Mutating a minibinder against replication protein A 14 kDa subunit B

The target is replication protein A 14 kDa subunit B from Glycine subgen. Soja.

Target sequence: MDISNPAALVNAELLHFYVGRRVRIVVQVVRSDGGVVIGKSTDEKQLVVKGSPPPAAPLTTFVEVYGLVNSDKSIGAEIWTNFGDAIDMDSYNKLCQLANGEFKHLFL

Starting binder sequence: SRKGRAAQVLLEIIELIEDYENSPDAEKNANLIKVLKEAFAIGFVRFEAEFGPAPEEIRKFYNQ

Predicted starting complex, target first:
């Protein structure tokens, strides 16, 4: 049962609109450094994901992060979901554009 | 029309879903398909709340 605010579907170019709000974003894991993950959004922009991923299973190359946007380049992760070793990045970016366009209120 | 432009957004999401479900890449993109379907379902329900019944093609996709 979801009683929280719905999280916007974004890529890195959209993050600046959502500072202080929760988002869902797909990230390619580049590396992990002491409790932070350096990742690349589906639009090729780099971001930092703070908050240790849960250790129950290793992260796949692509993960979905649900979390609070700290800045246009930083997210505080709350939930990590493994998305596997490949994703069609252009299709995800298209969804982000559709979900954040003229009718974004339908998707929030 | 505004309703027509909103319906077009839903149709574009349907196109993305169908492109993947009809391709050999469907299993590889299962999580993306799931995200697309979740977005479509939310958008559809809210579309109908705001604009009234969606065009038949869109409603049929929601109900399958």
């Amino acid at each position: 049962m979801d009683i929280s605010n719905p999280a916007a579907l974004v890529n890195a170019e959209l993050l600046h609109f959502y500072v202080g709000r929760r988002v869902r974003i797909v990230v390619q894991v580049v590396r992990s450094d002491g409790g932070v993950v350096i990742g690349k959004s589906t639009d090729e922009k780099q971001l930092v994901v703070k908050g240790s991923p849960p250790p129950a299973a290793p992260l796949t190359t692509f993960v979905e992060v649900y979390g609070l946007v700290n800045s246009d380049k930083s997210i505080g992760a709350e939930i990590w979901t493994n998305f596997g070793d490949a994703i069609d990045m252009d299709s995800y970016n298209k969804l982000c554009q559709l979900a954040n366009g003229e009718f974004k209120h339908l998707f929030l | 029309s505004r309703k027509g432009r909103a319906a077009q957004v839903l149709l574009e999401i349907i196109e993305l879903i169908e492109d993947y479900e009809n391709s050999p890449d469907a299993e590889k993109n299962a999580n993306l398909i799931k995200v697309l379907k979740e977005a479509f379902a939310i958008g559809f329900v809210r579309f109908e709340a705001e604009f009234g019944p969606a065009p038949e093609e869109i409603r049929k996709f929601y109900n399958q």

All structures and binding outcomes here are computed predictions, not measurements.

Round 1 makes Q8A+N31K+I42R. In the starting binder, Gln8 on helix 1 has no lasting contact with the target. On helix 2, Asn31 rests against target Phe83, and Ile42 grazes target Leu106 and Phe107. The combination is predicted to improve binding and becomes the reference. Ala8 stays out of contact, Lys31 keeps Phe83 and hydrogen-bonds to the target's Asn82 backbone, and Arg42 lies against target Pro6 and Phe107. Binder Leu32 also gains target Asp88, and binder Arg46 bonds to the target's His105 backbone. The reach of the longer side chains may help, but no mutation can be credited separately.

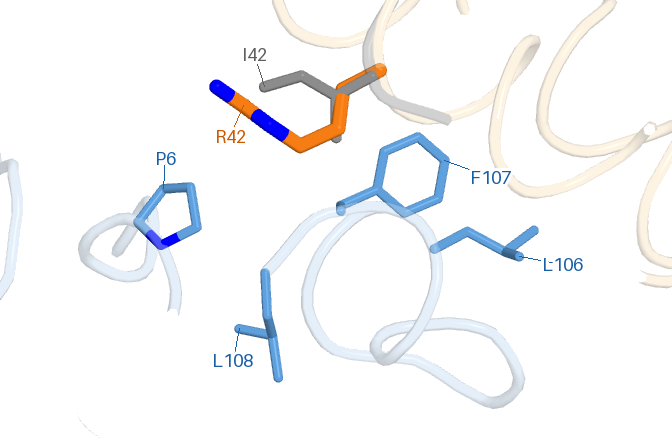
I42R near target Pro6, Leu106, Phe107 and Leu108, with the old side chain gray, the new one orange and target residues blue. Only one of the repeated predictions is pictured each time, with dashes for its possible hydrogen bonds; only those that persist from model to model count as bonds in the text.

Round 2 tries R5K on helix 1, where Arg5 forms a salt bridge with target Glu102 and leans on Phe103. The mutation is predicted to be harmless, with no gain, so the reference stands. Lys5 keeps Phe103 but loses the salt bridge, which suggests that this ion pair contributes little.

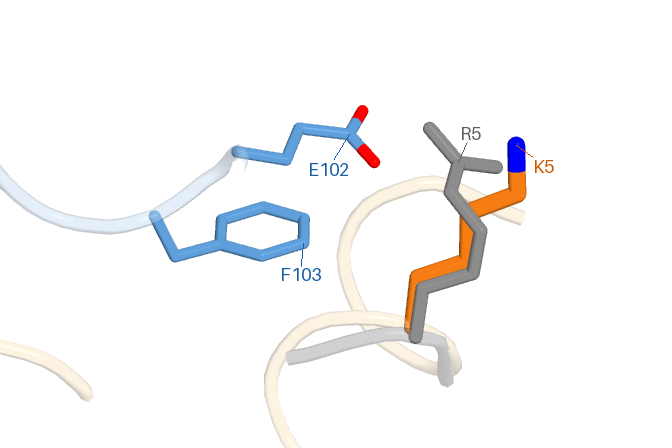
R5K beside target Glu102 and Phe103.

Round 3 is E50Q. Glu50, on helix 2, hydrogen-bonds to target His105. The variant is predicted to bind about as well as the reference and is set aside. Gln50 makes the same bond, so a neutral amide appears to serve as well as a carboxylate.

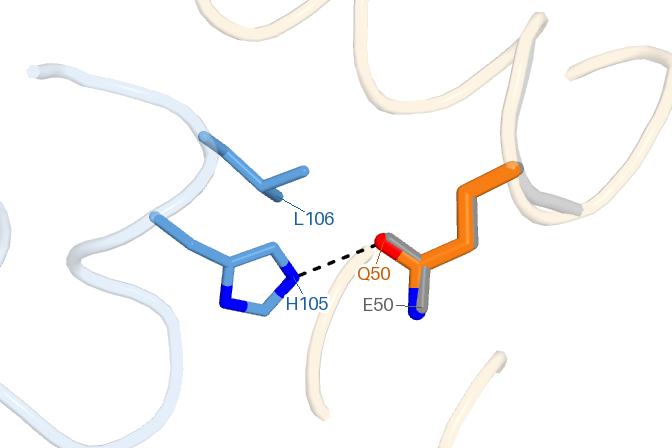
E50Q with target His105 and Leu106.

Round 4 combines I13A+K28R+R42F. Ile13 on helix 1 sits against target Leu95 and Phe107. On helix 2, Lys28 brushes target Phe83 and Ala86, while Arg42 meets Pro6 and Phe107. This design is a far poorer predicted binder. Ala13 only grazes target Leu98, Arg28 only grazes Ala86, and Phe42 contacts Ile3, Phe107 and Leu108. Binder Leu10 loses target Phe107, and binder Glu12 loses its salt bridge to Lys94. Stripping nonpolar bulk from position 13 is a plausible cause, though the other mutations may contribute.

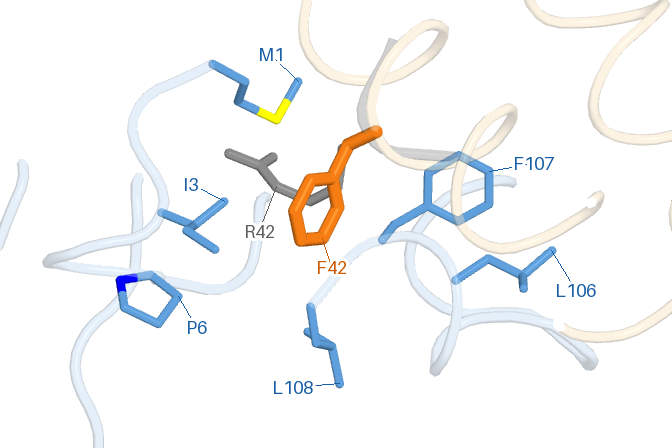
R42F among target Met1, Ile3, Pro6, Leu106, Phe107 and Leu108.

Round 5 tests R46Q. From helix 2, Arg46 touches target Leu106 and hydrogen-bonds to the backbone of His105 and Leu108, at the end of the target chain. Predicted binding is essentially unchanged, and Arg46 stays. Gln46 retains only Leu106, but binder Arg42 takes over the bond to Leu108, which may offset the loss.

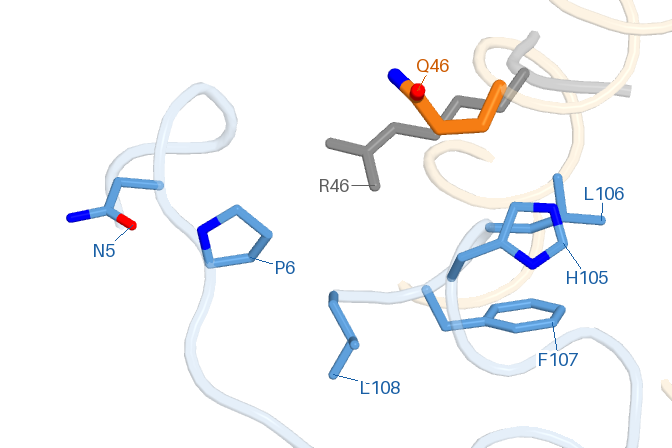
R46Q near target Pro6 and His105 through Leu108.

Round 6 introduces F51L on helix 2, where Phe51 just reaches target Phe103. By the score the variant is level with the reference, and it is not kept. Leu51 has no persistent target contact, so the ring's glancing touch probably adds little.

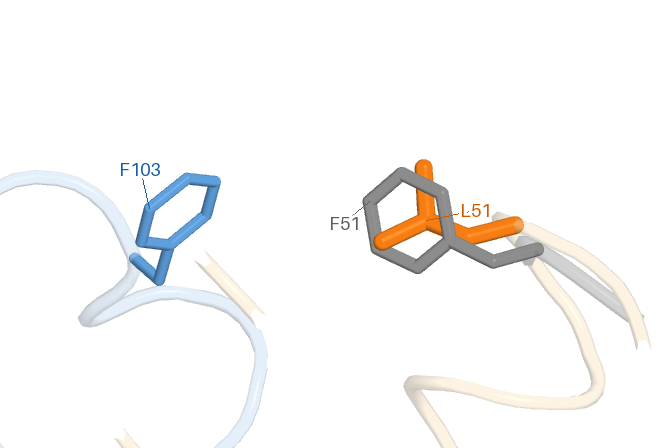
F51L with target Phe103.

Round 7 makes R46W, replacing the arginine that touches target Leu106 and bonds to the His105 and Leu108 backbone. It is predicted to impair binding severely. Trp46 keeps Leu106 but neither bond, and binder Leu32 loses target Asp88. Glutamine gave up the same bonds at no predicted cost, so their loss from this position is not a sufficient explanation. The rigid indole may fit poorly, and this time binder Arg42 gains no replacement bond.

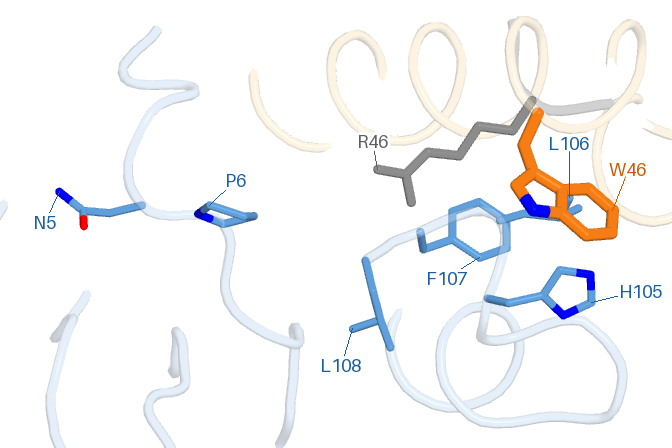
R46W near target Pro6 and His105 through Leu108.

Round 8 brings together Y20W+L36F+G43D. Tyr20 on helix 1 touches and hydrogen-bonds to target Asp88 and Ser91. On helix 2, Leu36 meets target Leu95, and Gly43 lies just within reach of Leu106 and Phe107. The design is predicted to bind much worse. Trp20 touches Asp88 without either hydrogen bond, Phe36 spreads across target Leu9, Tyr92 and Leu95, and Asp43 presses against Leu106 and Phe107. Neighboring contacts shift, with binder Glu12 losing its Lys94 salt bridge and binder Val35 losing Leu9. Lost polar bonds, crowding and a carboxylate against nonpolar residues could each be responsible.

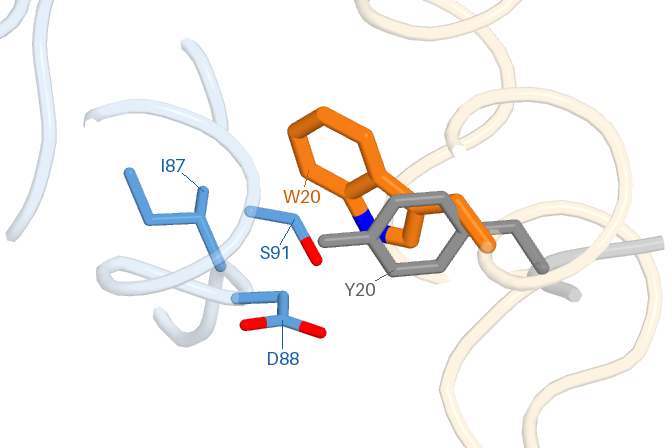
Y20W beside target Ile87, Asp88 and Ser91.

Round 9 is A6G+E12D+F47V. On helix 1, Ala6 contacts target Phe103, and Glu12 pairs with Lys94 while touching Leu98. Phe47 on helix 2 skims target Leu106. Together the mutations are predicted to be very harmful. Gly6 scarcely meets Phe103, Asp12 keeps Leu98 but loses the salt bridge, and Val47 still skims Leu106. Binder Val9 and Phe51 gain target Phe103, while binder Leu10 loses Phe107. All the replacements are smaller and less suited to a helix, so the binder's fold may suffer along with its interface.

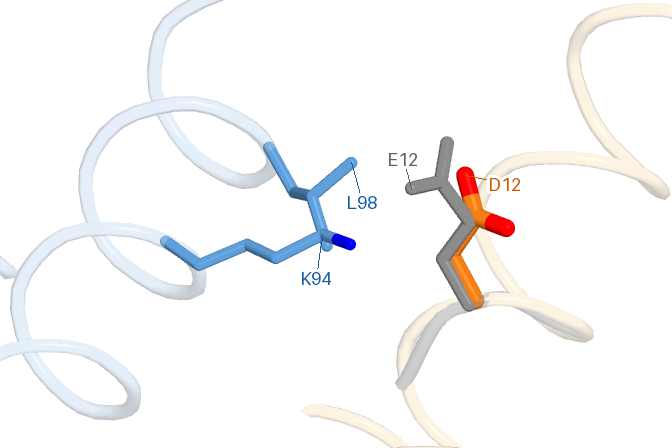
E12D with target Lys94 and Leu98.

Round 10 tries A6S+K31R+E50I. In the reference, Ala6 meets target Phe103, Lys31 contacts Phe83 and bonds to the Asn82 backbone, and Glu50 bonds to His105. The result is far inferior by the score. Arg31 preserves the lysine's contacts. Ile50 touches His105 without bonding, while Ser6 leaves Phe103 and bonds to His105. Binder Arg2 also switches from Phe103 to His105, and binder Glu12 and Ile13 lose target Leu98 and Leu95, respectively. Helix 1 seems to sit differently, which casts suspicion on positions 6 and 50 without isolating either.

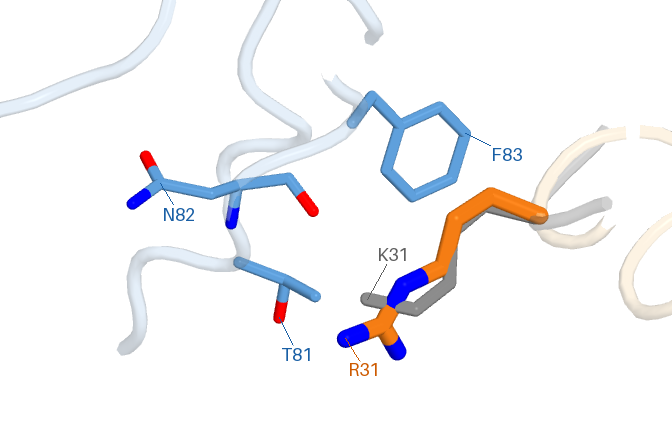
K31R beside target Thr81, Asn82 and Phe83.

Round 11 tests R46N, again at the arginine that bonds to the target's His105 and Leu108 backbone and touches Leu106. The mutation is predicted to be neutral and is not carried forward. Asn46 touches Leu106 and bonds to its backbone, while binder Arg42 contacts and bonds to target Leu108. As with glutamine, a modest polar residue seems to let Arg42 step in.

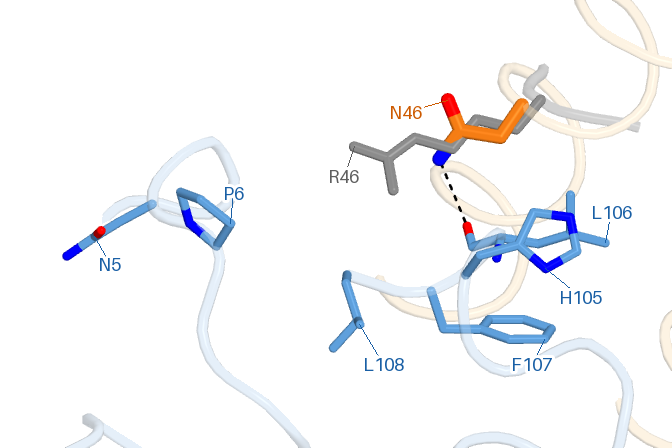
R46N near target Pro6 and His105 through Leu108.

Round 12 makes Y20R on helix 1, where Tyr20 lies against target Asp88 and Ser91 and hydrogen-bonds to both. This design is a better predicted binder and becomes the reference. Arg20 touches both residues, keeps a hydrogen bond to Ser91 and forms a salt bridge with Asp88. Binder Leu16 also gains target Leu95. The likely advantage is that arginine complements the aspartate's charge while still donating hydrogen bonds.

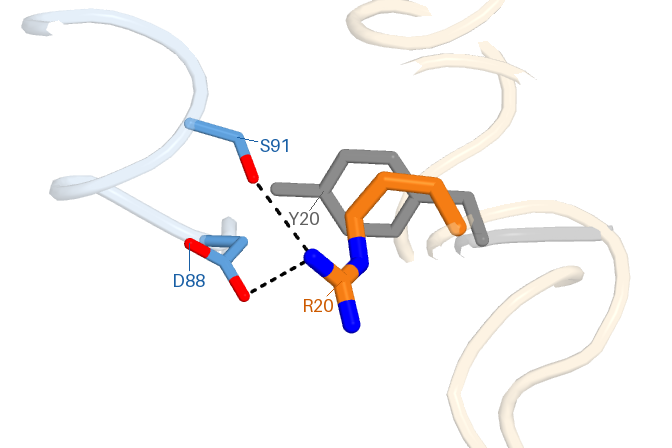
Y20R with target Asp88 and Ser91.

Round 13 combines L16E+K31M+R46W. Leu16 on helix 1 lies along target Ser91, Lys94 and Leu95. Lys31 holds target Phe83 and the Asn82 backbone, and Arg46 holds Leu106 and the His105 and Leu108 backbone. The set is predicted to impair binding greatly. Glu16 gains a bond to Ser91 and a salt bridge with Lys94 but loses Leu95. Met31 and Trp46 keep Phe83 and Leu106, respectively, without the backbone bonds. R46W alone was predicted to be very harmful in the previous reference and may account for this result, leaving the other mutations hard to judge.

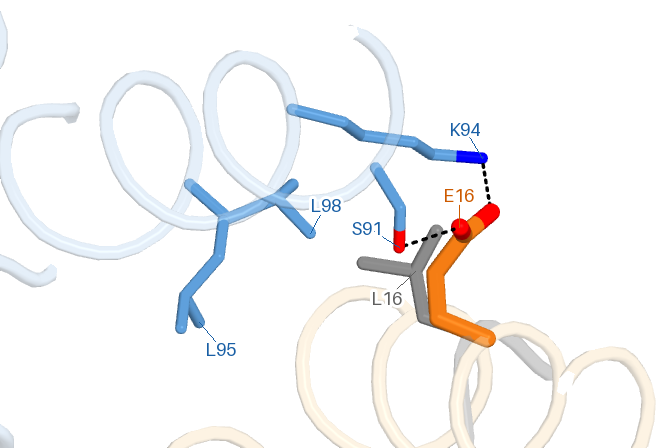
L16E among target Ser91, Lys94, Leu95 and Leu98.

Round 14 is A8K, at a helix 1 position where alanine does not engage the target. The mutation is predicted to be harmless but no help, and Ala8 remains. Lys8 finds no partner either, consistent with a position outside the interface.

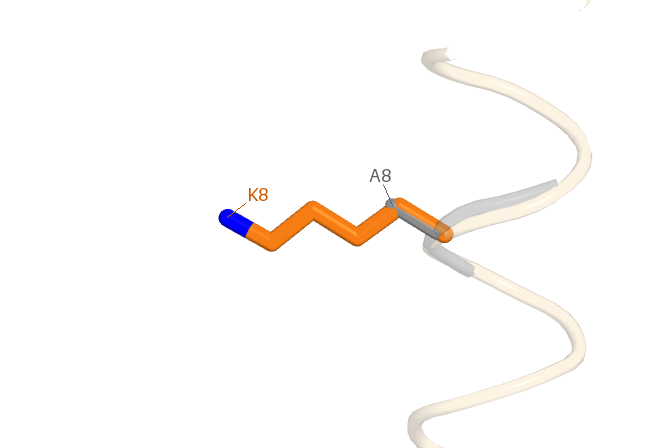
A8K, with no target residue close enough to draw.

Round 15 introduces N29D. Asn29, on helix 2, contacts target Ile87 and hydrogen-bonds to the Asp88 backbone. The variant scores about the same, so the reference is unchanged. Asp29 preserves both interactions, which probably explains the tolerance. Binder Asp19 comes close to the like-charged target Asp88, and binder Arg20 loses its bond to Ser91, with no evident net cost.

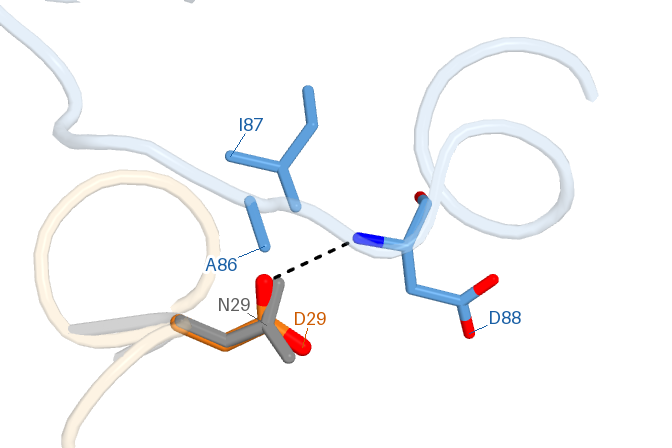
N29D beside target Ala86, Ile87 and Asp88.

Round 16 tries D19K on helix 1, where Asp19 has no regular target partner. The charge reversal is predicted to leave binding much as it is and is not adopted. Lys19 also stays unpaired, and binder Arg20 loses target Ser91 altogether. This suggests that Arg20's salt bridge to Asp88 matters more than its hold on Ser91.

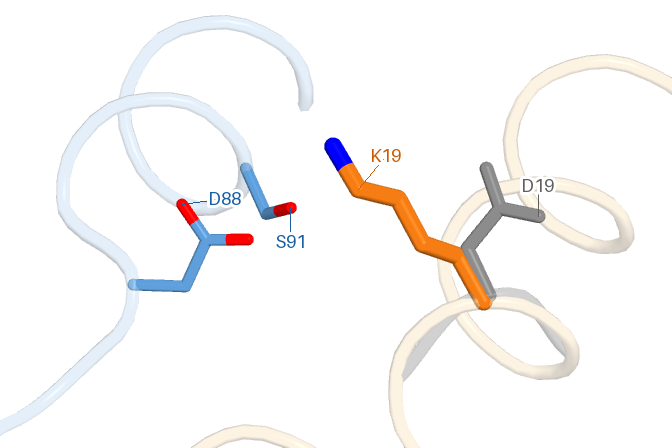
D19K with target Asp88 and Ser91.

Round 17 makes K31T+L36W+E50H, all on helix 2. Lys31 meets target Phe83 and the Asn82 backbone, Leu36 touches Leu95, and Glu50 bonds to His105. The variant is predicted to bind far worse. Thr31 keeps only Phe83, Trp36 contacts Ser91 and Leu95, and His50 is out of contact. Binder Arg20, Asn29 and Leu32 lose their packing against target Ser91, Ile87 and Asp88, respectively, and binder Arg42 approaches the like-charged target Arg24. The large indole may displace the helix, though the lost hydrogen bonds could matter too.

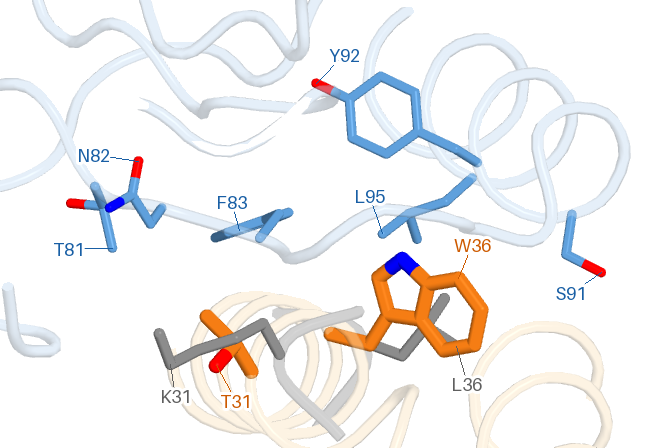
K31T and L36W with target Asn82, Phe83, Ser91, Tyr92 and Leu95.

Round 18 tests A6Y+R20K+K31D. Ala6 touches target Phe103, Arg20 engages Asp88 and Ser91, and Lys31 contacts Phe83 and the Asn82 backbone. The design is inferior by the score. Tyr6 extends over Phe103, Leu106 and Phe107, Lys20 keeps the Asp88 salt bridge but loses Ser91, and Asp31 keeps Phe83 without the backbone bond. Binder Leu16 loses target Leu95, and binder Glu50 loses its His105 bond. Tyrosine may crowd its neighbors, and aspartate cannot donate a hydrogen bond as lysine does, but the effects are not separable.

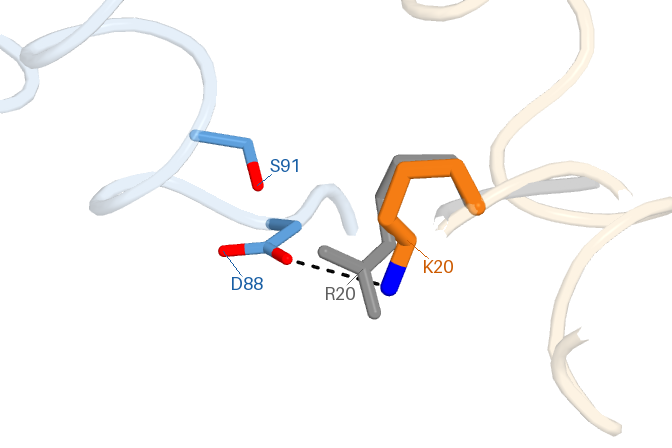
R20K with target Asp88 and Ser91.

The best design overall is the round 12 reference, carrying Q8A+Y20R+N31K+I42R. It is predicted to bind far better than the starting design, and its modelled interface is confident.

Final binder sequence: SRKGRAAAVLLEIIELIEDRENSPDAEKNAKLIKVLKEAFARGFVRFEAEFGPAPEEIRKFYNQ

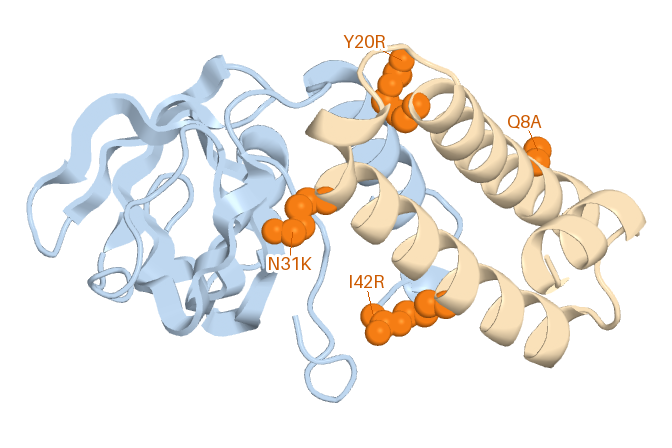
The whole final complex, with the target pale blue, the binder pale orange and side chains that differ from the start as orange spheres.

The predictions favor a binder that covers the target's nonpolar surface with aliphatic side chains. Binder Ala6, Val9, Leu10, Ile13, Leu16, Leu36 and Ala39 cover target Leu95, Leu98, Phe103 and Phe107, while binder Leu32 and Val35 meet target Tyr92, Leu9 and Phe83. Designs that shrink position 13, put an aromatic at 36 or replace Ala6 are poorer predicted binders, although each includes other mutations.

Around that surface, the predictions favor long polar side chains. The clearest case is binder Arg20 opposite target Asp88. Binder Lys31, bonding to the Asn82 backbone, and Arg42, against Phe107, are supported only as part of a combination. Binder Glu12 and Glu38 pair with target Lys94 and Arg24, and the Lys94 bridge is missing from several of the poorest predicted binders. Glutamate or glutamine suits binder position 50 opposite target His105, asparagine or aspartate suits 29, and arginine, glutamine or asparagine suits 46. Binder positions 5, 8, 19 and 51 tolerate the single mutations tried. The predictions argue most directly against tryptophan at binder position 46, and they caution against assuming that a larger side chain with added contacts makes a better design.